Client: The target is protein adenylyltransferase: MKTLNKMKAQLEMLKPLLKEKFEVETIGVFGSYSRGEQTKKSDVDVLVVFSEDAHVGFFKFLELEEFLSQKIGVKVDLVTKDALKPMLKERILKEIVYA

The starting minibinder is: SRLRRAARELRRLIEEISDPSVARRRSRRERIRELLRIFAEVFAEDPELARRADEAINRATGFIPRSLSSEEYRRGFIRVLRILLEIVERELRR

This is the structural model for those sequences.
Amino acid sequence: MKTLNKMKAQLEMLKPLLKEKFEVETIGVFGSYSRGEQTKKSDVDVLVVFSEDAHVGFFKFLELEEFLSQKIGVKVDLVTKDALKPMLKERILKEIVYA
Amino acid sequence: SRLRRAARELRRLIEEISDPSVARRRSRRERIRELLRIFAEVFAEDPELARRADEAINRATGFIPRSLSSEEYRRGFIRVLRILLEIVERELRR
Repeated sequence: MKTLNKMKAQLEMLKPLLKEKFEVETIGVFGSYSRGEQTKKSDVDVLVVFSEDAHVGFFKFLELEEFLSQKIGVKVDLVTKDALKPMLKERILKEIVYA
Repeated sequence: SRLRRAARELRRLIEEISDPSVARRRSRRERIRELLRIFAEVFAEDPELARRADEAINRATGFIPRSLSSEEYRRGFIRVLRILLEIVERELRR
């Protein structure tokens, strides 16, 4: 089972490519993996913030999600900061581990 | 020929997703992979058309967040497939 520290290290190594190819400014892991509560079947919750003037469309978002899943080796559930429900946002931002 | 194949594959995906009895044959992730494969195959040698297609889809549907209900996600995905099919069919008429 992959650990949070291993995922964080992988994301840190990917950050230059993520910025260049996908306009990613900030990326972090939250949810069960950040709390150490993951199972063998758990998806990893990943939060992304794109550059201010980014033009990330539908296909590029899906492409990014699939790319991360392949590189990390666990199914990634990718969300943007703006898509977080308000009632969950505070909890997620407190537990998130940024790469 | 690649456009005709893409049109057939897009129509097949629309039919699969639109029929509840068939919709469970593929996972959400398998459908995304298939769509990405079709997109890459169709637009591999035409980056300008690929950019226009992505912009048209983004403008029409916006960003589809993963928090949508299964039904909202299904409708959004069908809408994306229909927009892409229209673009492909328009190119076939040129």

Consultant: Every structure and binding effect here is computed rather than measured.

Client: Is R29S/D54N predicted to strengthen binding? The starting binder has no reliable placement, so neither residue has known contacts.

Consultant: No, predicted binding stays about the same. The placement remains uncertain, and we keep the starting design.

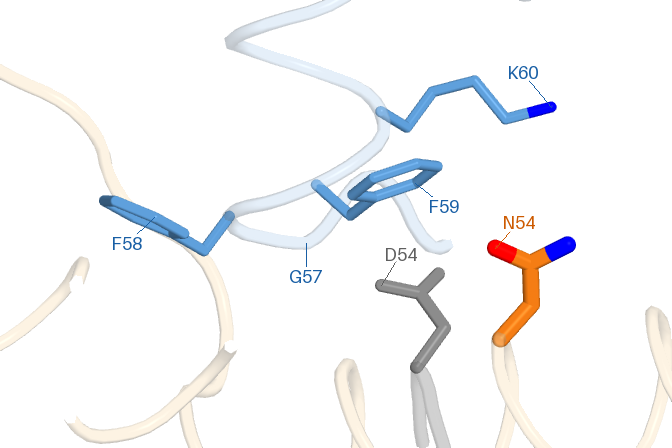
Binder D54N near target G57, F58, F59 and K60, with the old side chain gray, the new one orange and target residues blue. Only one of the repeated predictions is pictured each time, with dashes for its possible hydrogen bonds; a bond that most other predictions lack is treated as absent in the text.

Client: Sort N58H, in helix 3 and also without known contacts: stronger binder, weaker binder or no change?

Consultant: Stronger, as modelled, making it the best design so far. The binder now has a defined placement, with its H58 against target G57. The ring may fit where glycine leaves the backbone exposed.

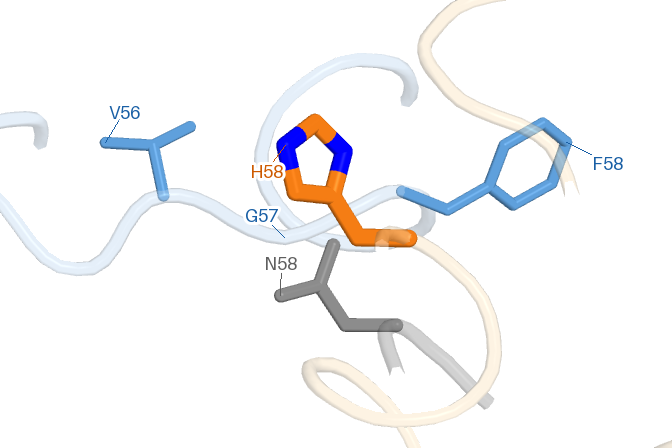
Binder N58H near target V56, G57 and F58.

Client: Binder L35 touches target F59, while binder D54 touches target G57 and F59 and hydrogen-bonds to the backbone of F58, F59 and K60. Claim: L35A/D54M beats the best design so far. Agree or disagree?

Consultant: Disagree; it is predicted to bind worse. Its placement becomes uncertain. Alanine offers less hydrophobic surface and methionine cannot reproduce aspartate's hydrogen bonds, so either could be responsible.

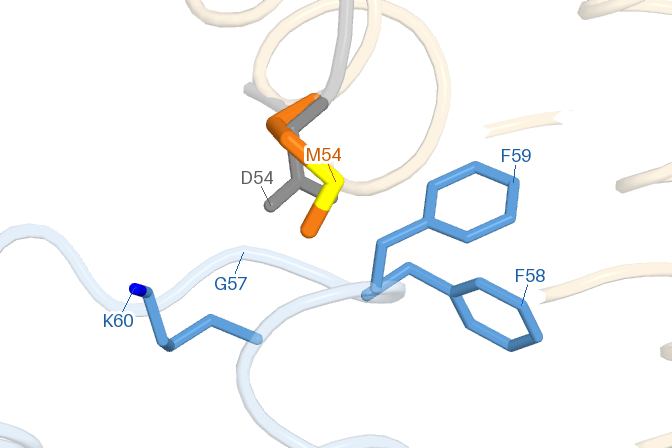
Binder D54M, overlaid on the earlier placement, near target G57, F58, F59 and K60.

Client: Would F39L/I57V/F63H hold the target more firmly? Binder F39 touches target F59, binder I57 touches target F58 and F59, and binder F63 touches target V56, F61 and T80.

Consultant: No, less firmly, by prediction, and no clear binding mode emerges. Smaller or more polar side chains probably cover this hydrophobic patch less well.

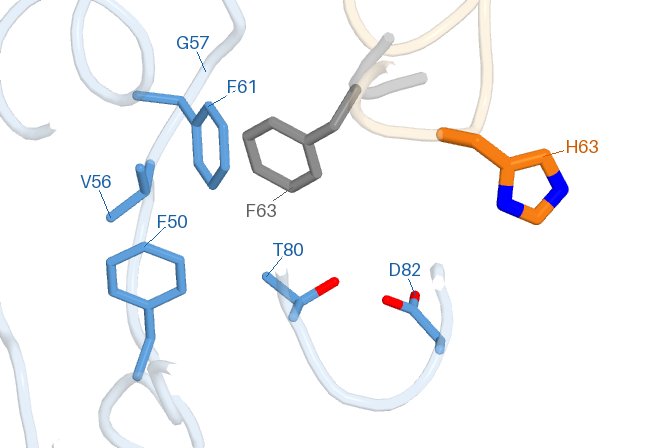
Binder F63H near target V56, F61 and T80.

Client: Does H58N/V80W strengthen binding? Binder H58 rests on target G57, and binder V80, in helix 4, on target F58.

Consultant: No, computed binding stays about the same. N58 only grazes target G57 and F58, and W80 still meets F58. Gains and losses elsewhere may cancel. We keep H58 and V80.

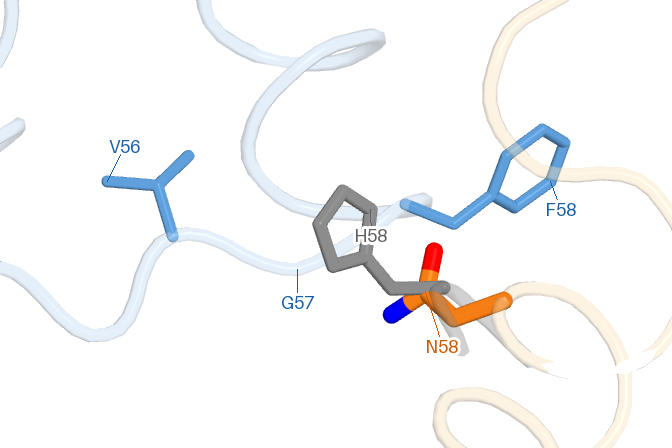
Binder H58N near target V56, G57 and F58.

Client: Binder I57 lies against target F58 and F59. The binder's loop residue R66 forms salt bridges with target D45 and D77 and touches V79. Is I57M/R66H stronger, weaker or unchanged?

Consultant: Weaker in the prediction, with no dependable placement. Mostly neutral histidine may give up the salt bridges without compensation, or flexible methionine may fit the aromatic rings less well.

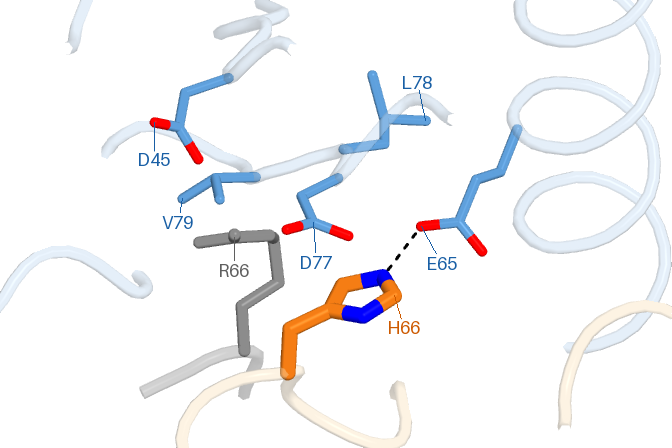
Binder R66H near target D45, D77 and V79.

Client: Suppose I claim V80A, which trims a binder residue touching target F58, binds better. Do you agree?

Consultant: I disagree; it is predicted to be about equal. Alanine still reaches target F58, suggesting that size matters little here. V80 stays.

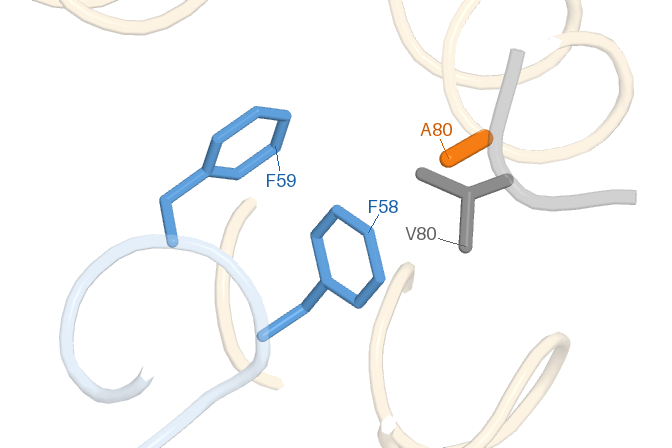
Binder V80A near target F58 and F59.

Client: Would F39L/D54F/R66W grip more firmly? Binder F39 touches target F59, D54 bonds to the target backbone, and R66 pairs with target D45 and D77.

Consultant: No, the predicted grip is far weaker, and the binder finds no settled position. Losing both sets of polar contacts is a plausible cause, though no mutation is isolated.

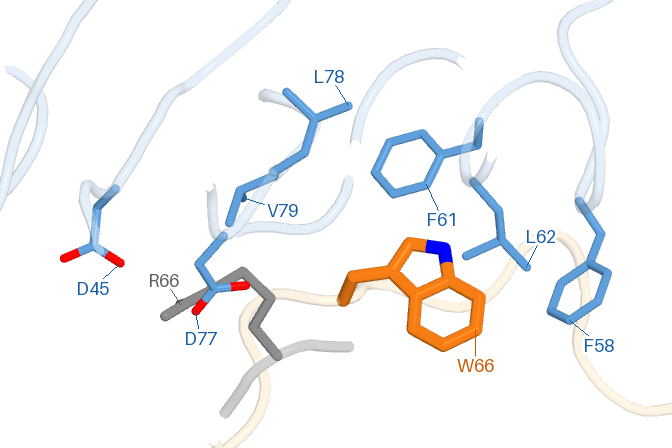
Binder R66W near target D45, D77, L78 and V79.

Client: Where does F39Y/F63L/L84F fall: stronger, weaker or unchanged? Binder F39 touches target F59, which binder L84 only brushes, and binder F63 meets target V56, F61 and T80.

Consultant: Stronger, as computed, so all three carry forward. Y39 and F84 both lie against target F59, and L63 meets target F58 and F61. Better coverage of these rings may outweigh the lost contacts, which include binder H58 with target G57 and binder R66 with target D45.

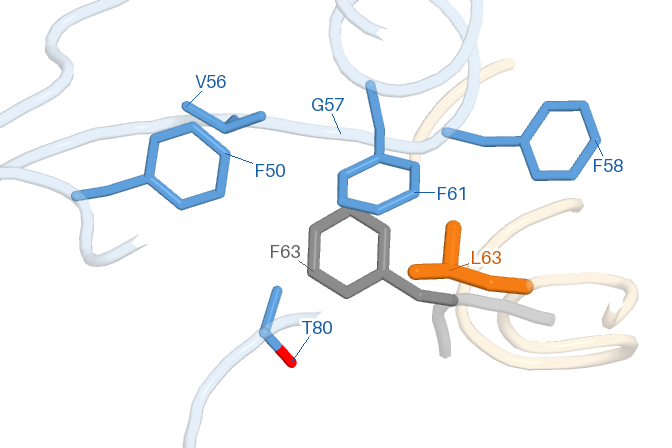
Binder F63L near target V56, F58, F61 and T80.

Client: Does D54L/V80I strengthen binding? Binder D54 sits on target G57, F58 and F59, hydrogen-bonding to the backbone of the last two, and binder V80 touches target F58.

Consultant: No, predicted binding gets far weaker, with no trustworthy placement. Since position 80 tolerates other sizes, the likelier cause is that leucine's side chain cannot accept hydrogen bonds.

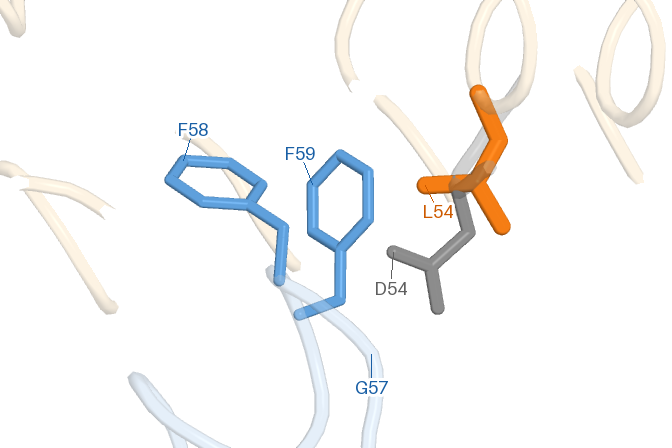
Binder D54L near target G57, F58 and F59.

Client: Binder P65 has no consistent contact. Binder R66 now touches target D77, pairs with target E65 and sits near the target's positive K75. Claim: P65T/R66G binds better. Agree?

Consultant: Agreed, it is predicted to bind far better and becomes the best design so far. T65 touches target F61 and V79, while G66 forms a backbone-to-backbone hydrogen bond with target L78. Removing rigid proline and bulky arginine probably lets the loop settle along that target strand, though their shares cannot be separated.

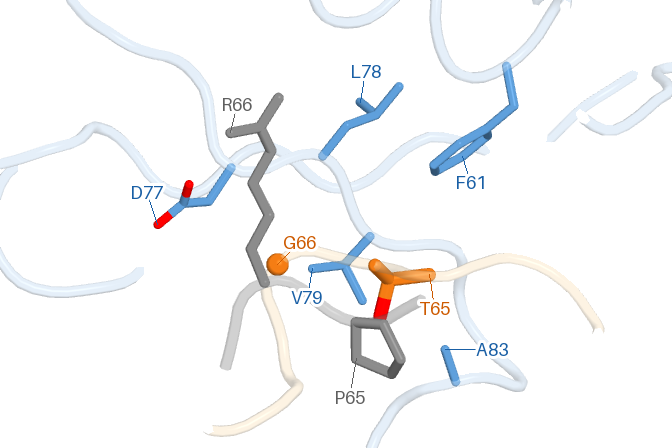
Binder P65T/R66G, with the old binder overlaid on the new placement, near target F61, D77, L78 and V79.

Client: Would I32V/L63V/F84I hold on more firmly? Binder I32 touches target L62, binder L63 touches target F58 and F61, and binder F84 touches target F59.

Consultant: No, far less firmly, as modelled. The binder shifts: V32 keeps target L62, but V63 moves to target H55 and V56, and I84 has no lasting contact. The shorter, beta-branched side chains at 63 and 84 may fit the aromatic patch poorly.

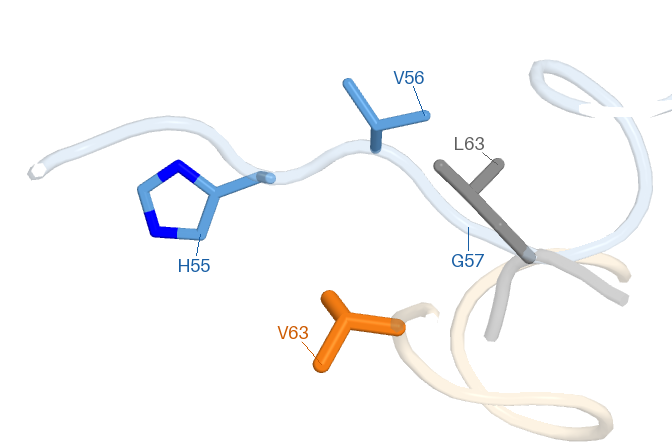
Binder L63V, with the old binder overlaid on the new placement, near target H55, V56 and G57.

Client: Does D54M/I64L strengthen binding? Binder D54 touches target G57 and F59 and bonds to the backbone of target F58, a residue that binder I64 also contacts.

Consultant: No, computed binding gets far weaker, and the placement is unresolved. This again suggests that position 54 needs a good hydrogen-bond acceptor, although I64L may contribute.

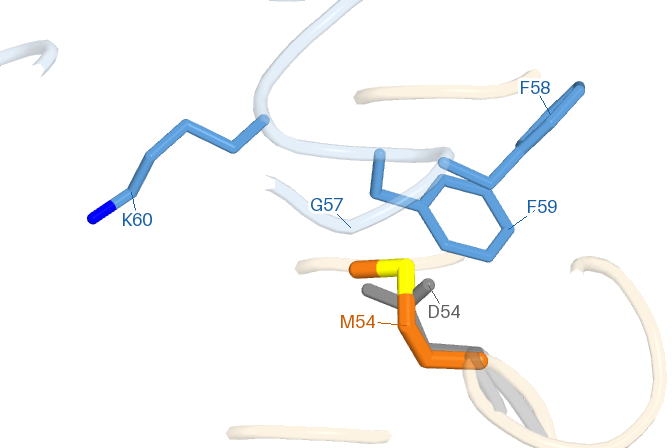
Binder D54M, overlaid on the earlier placement, near target G57, F58, F59 and K60.

Client: Sort F84S, which replaces a binder ring lying against target F59: stronger, weaker or no change?

Consultant: Far weaker, by prediction, with no convincing binding mode. This mutation stands alone, so position 84 accounts for the drop. Small, polar serine presumably leaves target F59 poorly covered.

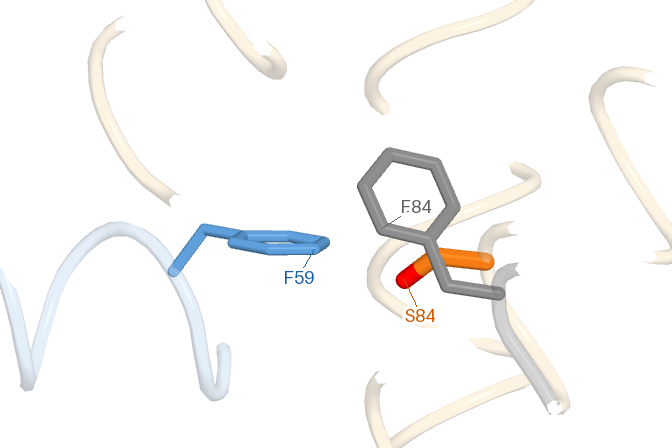
Binder F84S near target F59.

Client: Binder R33 forms a salt bridge with target E66, and binder L63 touches target F58 and F61. R33V/L63I beats the best design so far: agree or disagree?

Consultant: Disagree; it is expected to bind far worse. V33 touches target E66 without pairing charges, I63 keeps only target F61, and binder G66 loses its bond to target L78. Both the missing charge and a disturbed loop may matter.

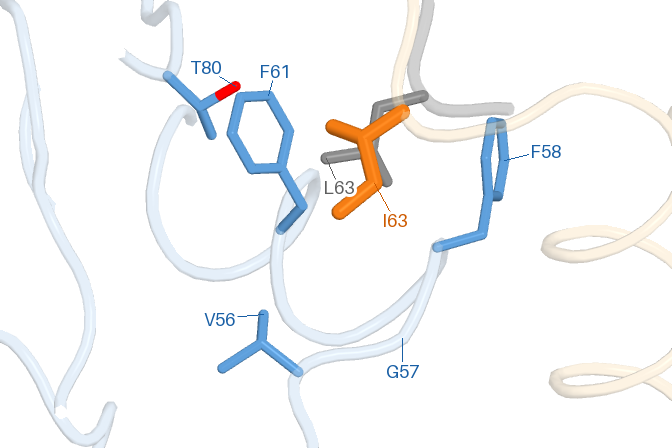
Binder L63I near target V56, F58 and F61.

Client: Would G66R/F84L give a firmer hold? Binder G66 bonds to the backbone of target L78, and binder F84 rests on target F59.

Consultant: No, the modelled hold is far looser. R66 gains a salt bridge with target D77 but loses the backbone bond, and binder T65 leaves target F61. L84 still touches target F59. The salt bridge seems a poor substitute for the close loop fit, though losing the ring may also cost.

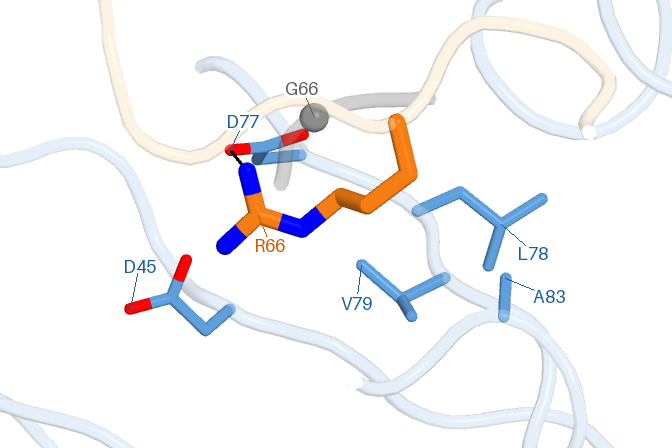
Binder G66R near target D77, L78 and V79.

Client: Does I32V/G76T strengthen binding? Binder I32, in helix 2, touches target L62, while binder G76, in helix 4, has no regular target contact.

Consultant: Yes, it strengthens predicted binding, and both mutations are kept. V32 still touches target L62, T76 remains without a steady partner, and binder D54 adds packing against target F58. These contacts do not clearly explain the gain; replacing glycine might steady the helix.

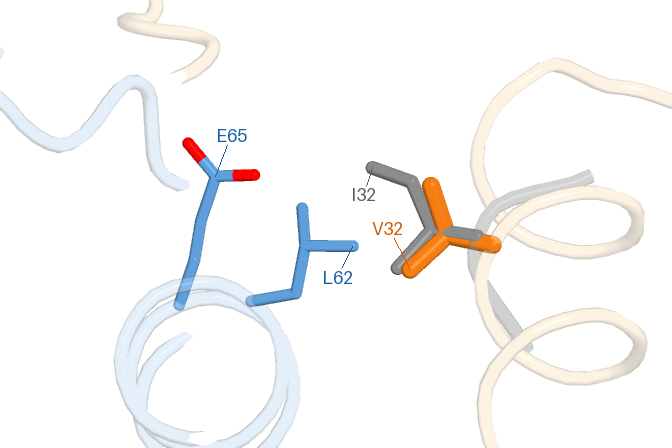
Binder I32V near target L62 and E65.

Client: Which design is best overall?

Consultant: The one carrying I32V/F39Y/N58H/F63L/P65T/R66G/G76T/L84F, predicted to bind far better than the start: SRLRRAARELRRLIEEISDPSVARRRSRRERVRELLRIYAEVFAEDPELARRADEAIHRATGLITGSLSSEEYRRTFIRVLRIFLEIVERELRR

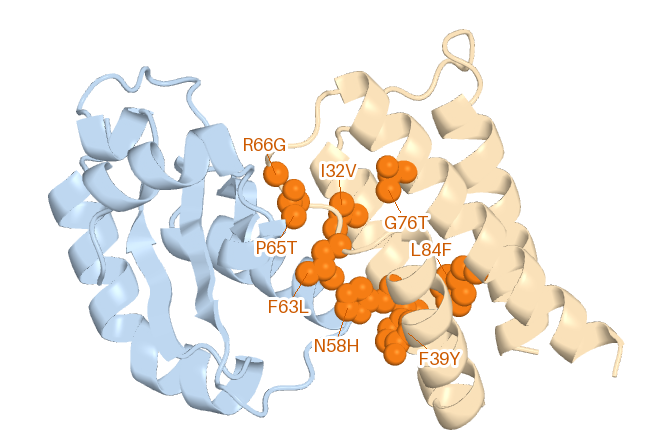
The final complex, with the target pale blue, the binder pale orange and side chains that differ from the start as orange spheres.

Client: What does this target want from a binder?

Consultant: The predictions favor hydrophobic cover for target F58, F59 and F61. Binder F84 has the clearest support, joining L35, Y39 and I57 around target F59. Binder I57, I64 and the more tolerant V80 meet target F58, binder L63 meets target F61, and binder V32 and L36 cover target L62.

They also favor polar anchors around that patch: binder D54 bonded to the backbone of target F58, a binder T65 and G66 loop that reaches the backbone of target L78, and binder R29 and R33 paired with target E66.

They disfavor a small polar residue at binder position 84. On the less direct evidence of combined mutations, they also disfavor hydrophobic residues at 54, replacing isoleucine at 57, beta-branched residues at 63, bulk at 66 and losing the positive charge at 33.